Interviewer: Which surface of the target, an acyl-CoA thioesterase from an Acidobacteriota bacterium, does this 68-residue minibinder cover?

The target sequence is: MRRAVTAVRVRYPEVDRMGVVHHTHFFVWFEIGRTELLRHLGCTYAELEEQGIFMPVVEVFCRYRSPARYDELLEVETALQEVSISRVAFSYHLRRTGSDRVLAEGRTVHATVNRGGEVIRLPVTYRDLLSRP

The starting binder is: MREYEVVLTEEQARNAFAEAARLWAYGLVSEFSARRLPDGTWHARIVPDDDVEPPFDADGRVRLRVRR

Predicted structure:
Amino acid sequence: MRRAVTAVRVRYPEVDRMGVVHHTHFFVWFEIGRTELLRHLGCTYAELEEQGIFMPVVEVFCRYRSPARYDELLEVETALQEVSISRVAFSYHLRRTGSDRVLAEGRTVHATVNRGGEVIRLPVTYRDLLSRP
Amino acid sequence: MREYEVVLTEEQARNAFAEAARLWAYGLVSEFSARRLPDGTWHARIVPDDDVEPPFDADGRVRLRVRR
């Protein structure tokens, strides 16, 4: 399974006065997670975009379970869930370091498009690179 | 538990993502999903806590108020 765990630390600007994370930052942490997963696989966004391949989000799902607090060290586990001809899907699980309890979970689906926004086929070399054997 | 479904334009959906994520960050939305339809509009679904006013009005405009 293609997956990666990325560490993030809750920073002061990310919390309210009660010390609870403003969860708009979970989308940022999900993005960090999928970016690092792709880098690990040798398929960065920068490389894809240089080749004229863009991957805007076309579906999103988020489920909140428990808050995170200032100065906690968290881990975003990001996994490739689907790689098709014109779509790539990721799943995300957010946990405190050292804990099995999921604080938040998510899923994103991305269409592969050209610079003009038209859906294109993800070239076979990238589909093979991202697919699990 | 109440849920709300709405069809949004692309611009409305960008605003709705930000506001739903904000409400979710405060623990006031338990679930959020959105899917882009072939015609370029978005179908969105939000499951807020009981104390949260619906994040969308009948026109699809996102409301930012959180009830405490």

Designer: The surface in question includes a beta strand, a neighboring helix rich in aromatic residues, and the loops around them. All structures and binding outcomes here come from computation, not measurement.

Interviewer: After changing the binder's Ala18 to Asn and Glu19 to Asp, does it bind more or less avidly?

Designer: More avidly, the predictions suggest, so this becomes the current lead. The starting binder has no reliable placement, whereas now Asn18, in its first helix, rests against target Thr24. Asp19 makes no lasting contact, though either replacement could contribute.

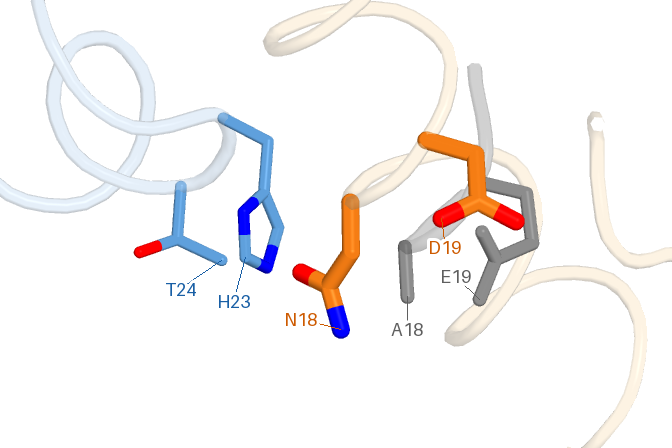
Ala18 to Asn and Glu19 to Asp near target His23 and Thr24, with old side chains gray, new ones orange and target residues blue. Here and below, any dashes link polar atoms that lie close in one sampled model; the text follows the consensus of the predictions, so the two can differ.

Interviewer: Predict the consequence of Ala25 to Pro and Phe32 to Tyr for target engagement.

Designer: Probably stronger engagement, and both carry forward. On the binder's second strand, Tyr32 keeps the backbone hydrogen bond to target Cys62 and adds packing against target His23, Phe27, Val60 and Tyr64. Pro25 loses alanine's faint contacts. The aromatic packing may help, but the binder also shifts, and neither replacement is isolated.

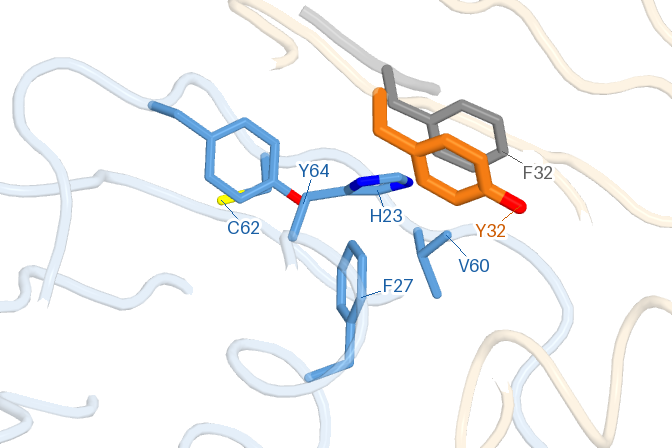
Phe32 to Tyr with target His23, Phe27, Val60, Cys62 and Tyr64.

Interviewer: Would Ala20 to Asn and Val29 to Arg make the binder better?

Designer: Probably not; predicted binding looks unchanged, so the current lead stays. Asn20 trades a backbone hydrogen bond to target Thr24 for contact with target Tyr64. Loop residue 29 loses its packing and brings a positive charge near target Arg65, perhaps offsetting new contacts by binder Phe17.

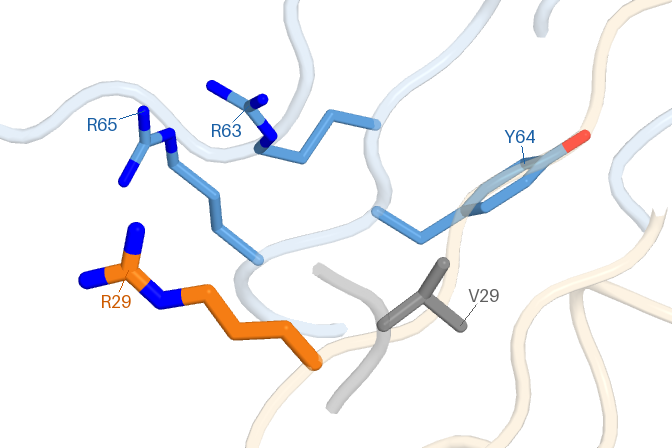
Val29 to Arg near target Arg63, Tyr64 and Arg65, with the old binder overlaid on the new pose.

Interviewer: Tell me plainly whether Ala21 to Ser with Ser33 to Leu helps or harms binding.

Designer: Neither, really, in the model, and neither is kept. Leu33 reaches target Glu59 as well as Phe61, while Ser21 gives up target His22 and only grazes Thr24. Gains and losses may cancel.

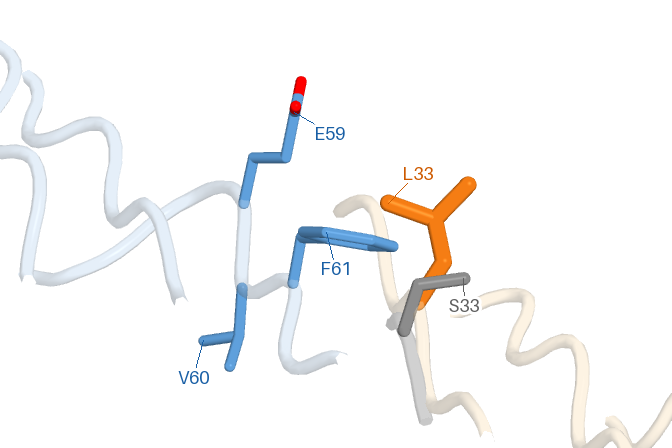
Ser33 to Leu beside target Glu59, Val60 and Phe61.

Interviewer: After Arg35 to Tyr, is binding more or less avid?

Designer: Less avid, by prediction. Either side chain lies against target Glu59 from the second strand, so arginine's positive charge plausibly suits that acidic neighbor better.

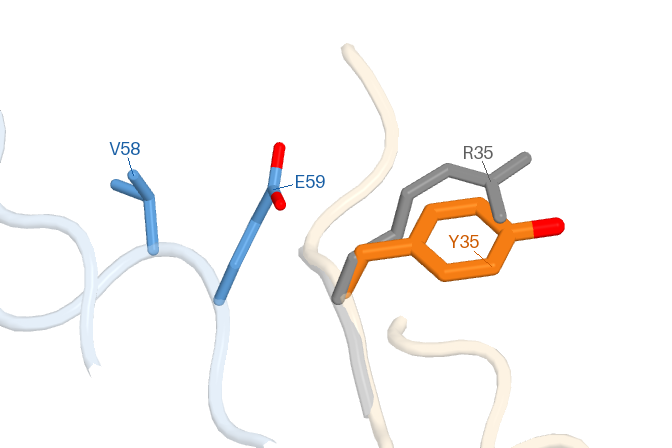
Arg35 to Tyr beside target Val58 and Glu59.

Interviewer: What do Ala20 to Glu and Glu31 to Asp mean for engagement?

Designer: Much weaker engagement is expected. In the current lead, Ala20's backbone bonds to target Thr24, and Glu31 forms a salt bridge with target Arg63. This candidate cannot be placed reliably, and either replacement could be responsible.

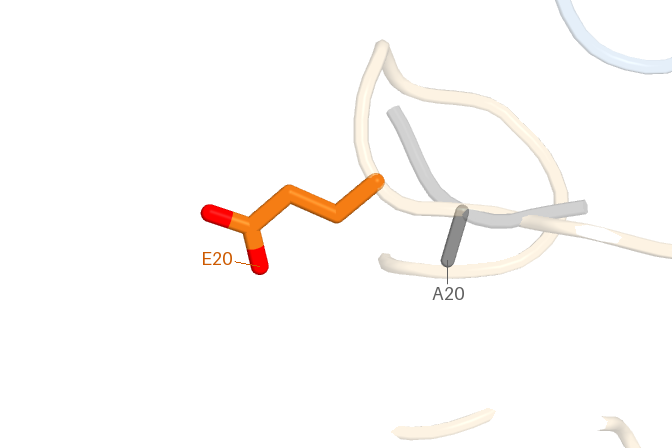
Ala20 to Glu, with the candidate overlaid on the earlier pose and no target residue close enough to draw.

Interviewer: Would Glu31 to Met alone improve the binder?

Designer: Probably not; it looks far worse, with no dependable pose. Glutamate lies against target Phe61 and pairs with Arg63. Methionine is uncharged and hydrophobic, and may fit poorly in that partly polar setting.

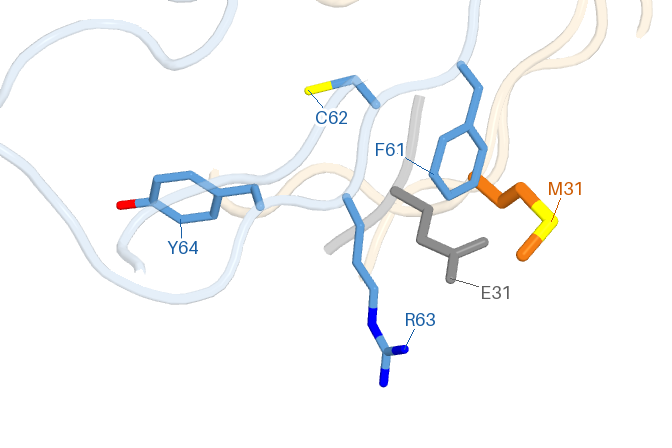
Glu31 to Met with target Phe61, Cys62, Arg63 and Tyr64.

Interviewer: Does Phe17 to Asn with Ala34 to Val help or harm?

Designer: It harms predicted binding, and no clear pose remains. Phe17 touches target Val60 in the current lead, and Ala34 pairs with that residue's backbone. Losing the ring or crowding the strand could each explain it.

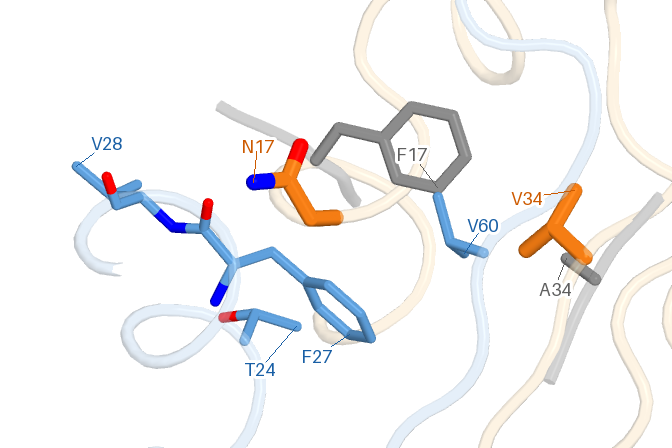
Phe17 to Asn and Ala34 to Val near target Thr24, Phe27, Val28 and Val60.

Interviewer: With Ala20 to Thr, does it bind more or less avidly?

Designer: Apparently neither; modelled binding looks unchanged. Threonine keeps the backbone bond to target Thr24 and adds hydrogen bonds to target His23 and Thr24. These may merely replace bonds to water, and alanine stays.

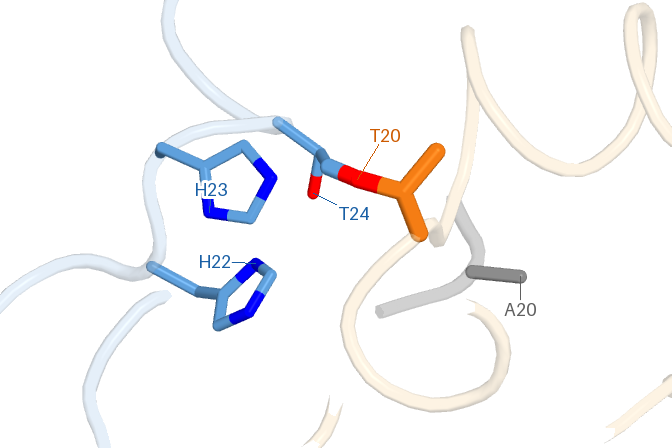
Ala20 to Thr beside target His22, His23 and Thr24.

Interviewer: Predict the effect of Glu31 to Ser on engagement.

Designer: Probably no change, so the current lead stands. Serine loses the salt bridge and only brushes target Phe61 through Tyr64. That suggests the bridge is dispensable, and that losing it cannot alone explain methionine's result.

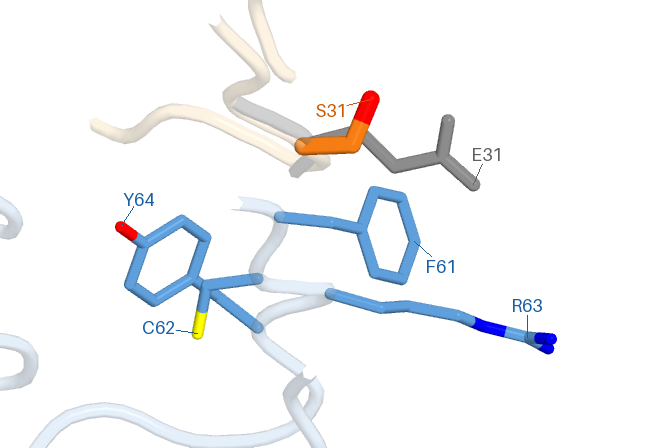
Glu31 to Ser along target Phe61 through Tyr64.

Interviewer: Would Ala16 to Val and Ser30 to Asp make a better candidate?

Designer: Probably not; it looks much worse and has no convincing placement. Ala16 only skims target Thr24 in the current lead, while Ser30 pairs backbones with target Tyr64. Disturbed strand pairing is possible, but so is crowding at the helix.

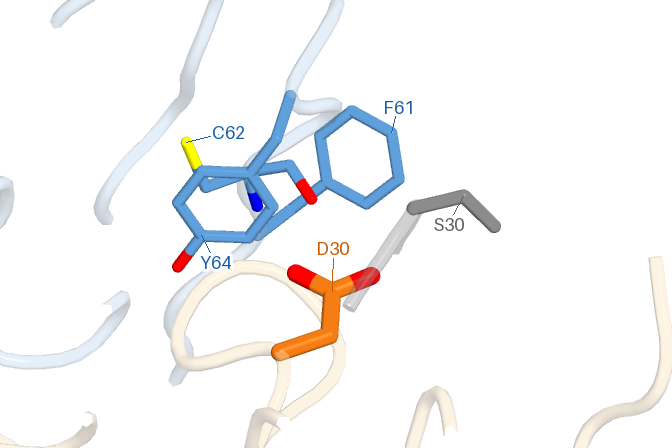
Ser30 to Asp near target Phe61, Cys62 and Tyr64, with the candidate overlaid on the earlier pose.

Interviewer: Plainly, do Arg14 to Leu and Pro48 to Val help or harm?

Designer: They help, by prediction, and both join the current lead. Arg14 has no stable contact, whereas Leu14 meets target Phe27, as does binder Phe17 in the shifted pose. Position 48, on the third strand, has no steady partner either way. Hydrophobic packing is a plausible cause, though the replacements are not separated.

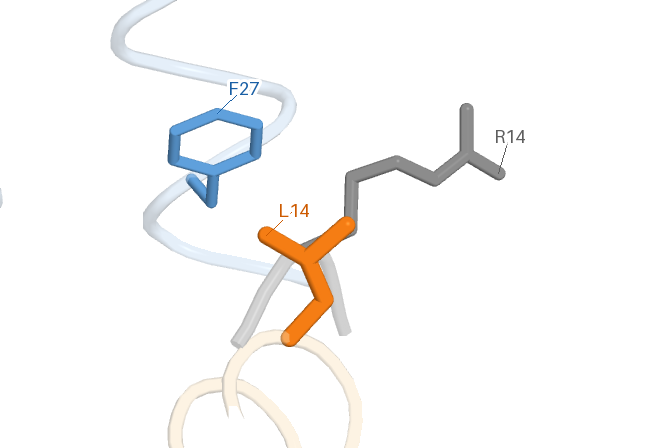
Arg14 to Leu beside target Phe27, with the old binder overlaid on the new pose.

Interviewer: After Phe17 to Glu and Ala34 to Ser, is binding more or less avid?

Designer: Far less avid, the model suggests. Phe17 contacts target Phe26, Phe27 and Cys62, but glutamate retains only Phe27. Ser34 preserves the backbone bond to target Val60. A charge in that hydrophobic patch is probably costly, although serine may share the blame.

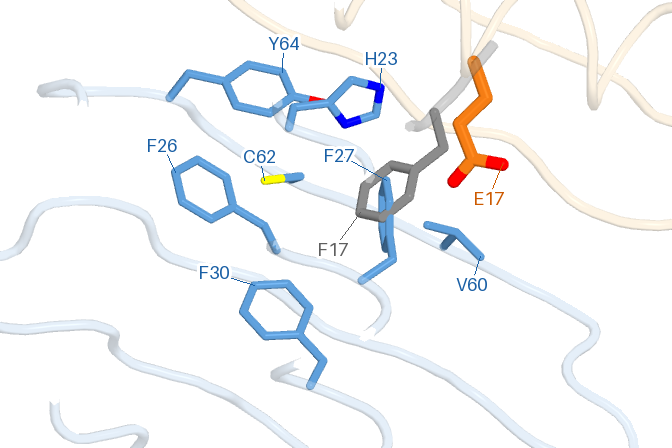
Phe17 to Glu among target residues including Phe26, Phe27, Phe30 and Cys62.

Interviewer: How would Leu14 to Trp and Ala34 to Asn affect engagement?

Designer: Predicted engagement is much weaker. With no trustworthy pose, neither the packing against target Phe27 nor the bond to target Val60 can be traced. Both side chains grow, so either might obstruct the fit.

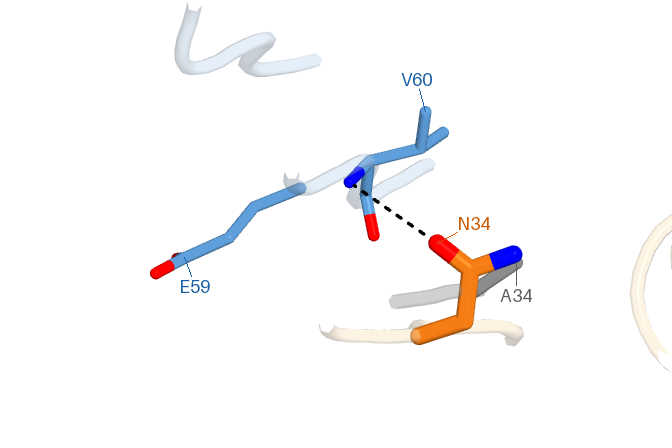
Ala34 to Asn beside target Glu59 and Val60.

Interviewer: Would Val66 to Ser make the binder better?

Designer: Probably not; it looks unchanged, and valine stays. Neither version of this loop residue holds onto the target. Elsewhere, binder Trp24 leaves target Arg65 and gains target Trp29, Ala68 and a hydrogen bond to target Ser66, without predicted benefit.

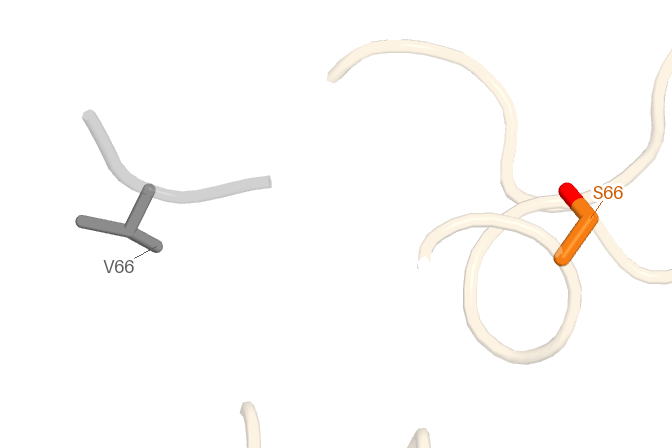
Val66 to Ser, with the old binder overlaid on the new pose and no target residue close enough to draw.

Interviewer: Do Tyr26 to Trp and Val29 to Ile help or harm?

Designer: Neither, really, as computed, so both are dropped. Trp26 grazes target Met18 where tyrosine has no regular contact, and Ile29 loses valine's packing against target Tyr64. The added bulk seems to find little to grip.

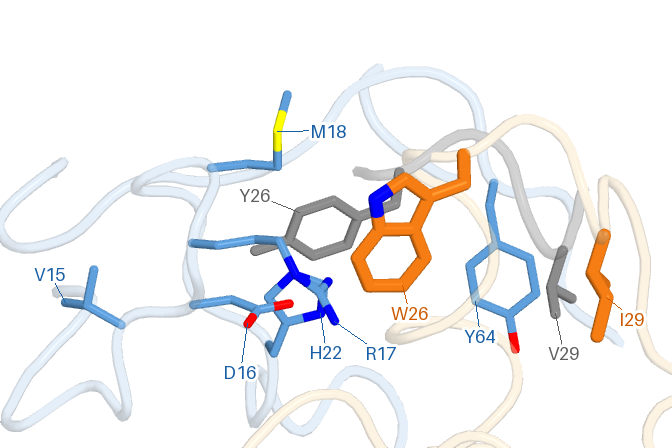
Tyr26 to Trp and Val29 to Ile near target residues including Met18, His22 and Tyr64.

Interviewer: After Ala34 to Leu alone, does it bind more or less avidly?

Designer: Less avidly, it seems from the model. Leucine keeps the backbone bond and adds packing against target Val60, but the binder shifts, and its Trp24 loses target Tyr64, Arg65 and Ser66. Bulk here may disturb the wider fit, despite new contacts with target His22 and His23.

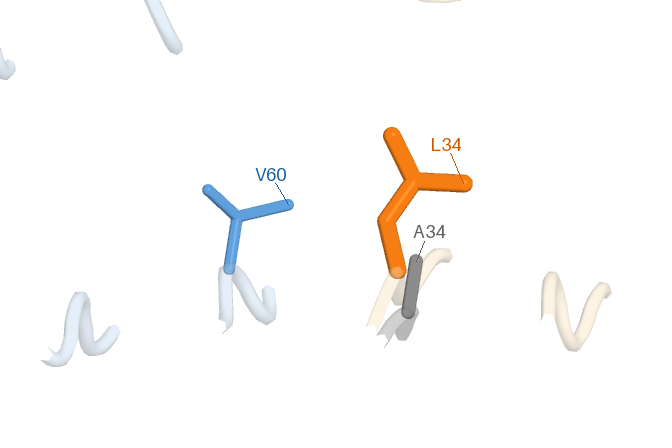
Ala34 to Leu beside target Val60.

Interviewer: Predict the consequence of Glu31 to Gln for engagement.

Designer: Probably stronger engagement, and it carries forward. Glutamine stays against target Phe61 without the Arg63 salt bridge. Being more polar than methionine and longer than serine may suit this spot. Binder Trp24 also gains contacts, but the same gains accompany Val66 to Ser without benefit, so the explanation is incomplete.

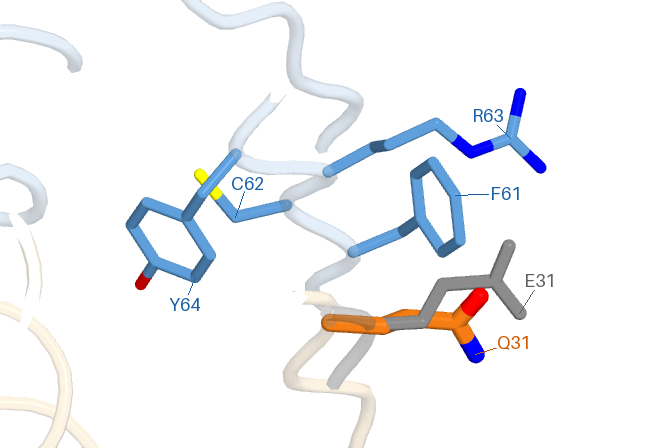
Glu31 to Gln along target Phe61 through Tyr64.

Interviewer: Would Asp19 to Glu improve the binder?

Designer: Probably, yes, and it is kept, restoring the starting residue. Neither side chain makes a persistent target contact, so contacts don't explain the predicted gain. Glutamate's greater preference for helices might contribute.

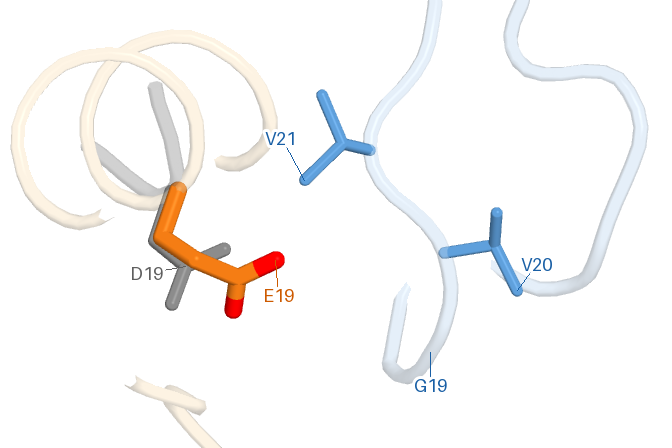
Asp19 to Glu with target Gly19, Val20 and Val21.

Interviewer: Which candidate is best overall?

Designer: That one, predicted to bind far better than the start, with a confidently modelled interface. It carries Leu14, Asn18, Pro25, Gln31, Tyr32 and Val48.

Its sequence is: MREYEVVLTEEQALNAFNEAARLWPYGLVSQYSARRLPDGTWHARIVVDDDVEPPFDADGRVRLRVRR

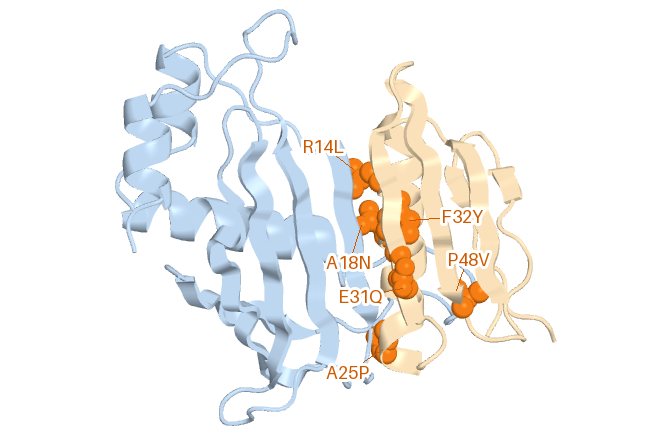
The final complex, with the target pale blue, the binder pale orange and side chains that differ from the start as orange spheres.

Interviewer: So what does this target want from a binder?

Designer: The predictions favor a paired strand beside a largely hydrophobic helix face. Binder Ser30, Tyr32, Ala34 and Arg36 pair backbones with target Tyr64, Cys62, Val60 and Val58, respectively, while binder Trp42 covers target Val57 and Val58. Along the binder's strand, they favor neutral, polar glutamine at 31, small alanine at 34 and positive arginine at 35.

On the binder's helix, Leu14 and Phe17 cover target Phe27, with Phe17 also reaching target Phe26 and Phe30. Polar Asn18 bonds to target His25, and the large ring of binder Trp24, never itself replaced, sits among target Phe26, Trp29 and Tyr64.

The predictions argue against methionine at binder position 31, bulk at 34 and tyrosine at 35. From paired replacements only, they also discourage polar or charged residues at 17.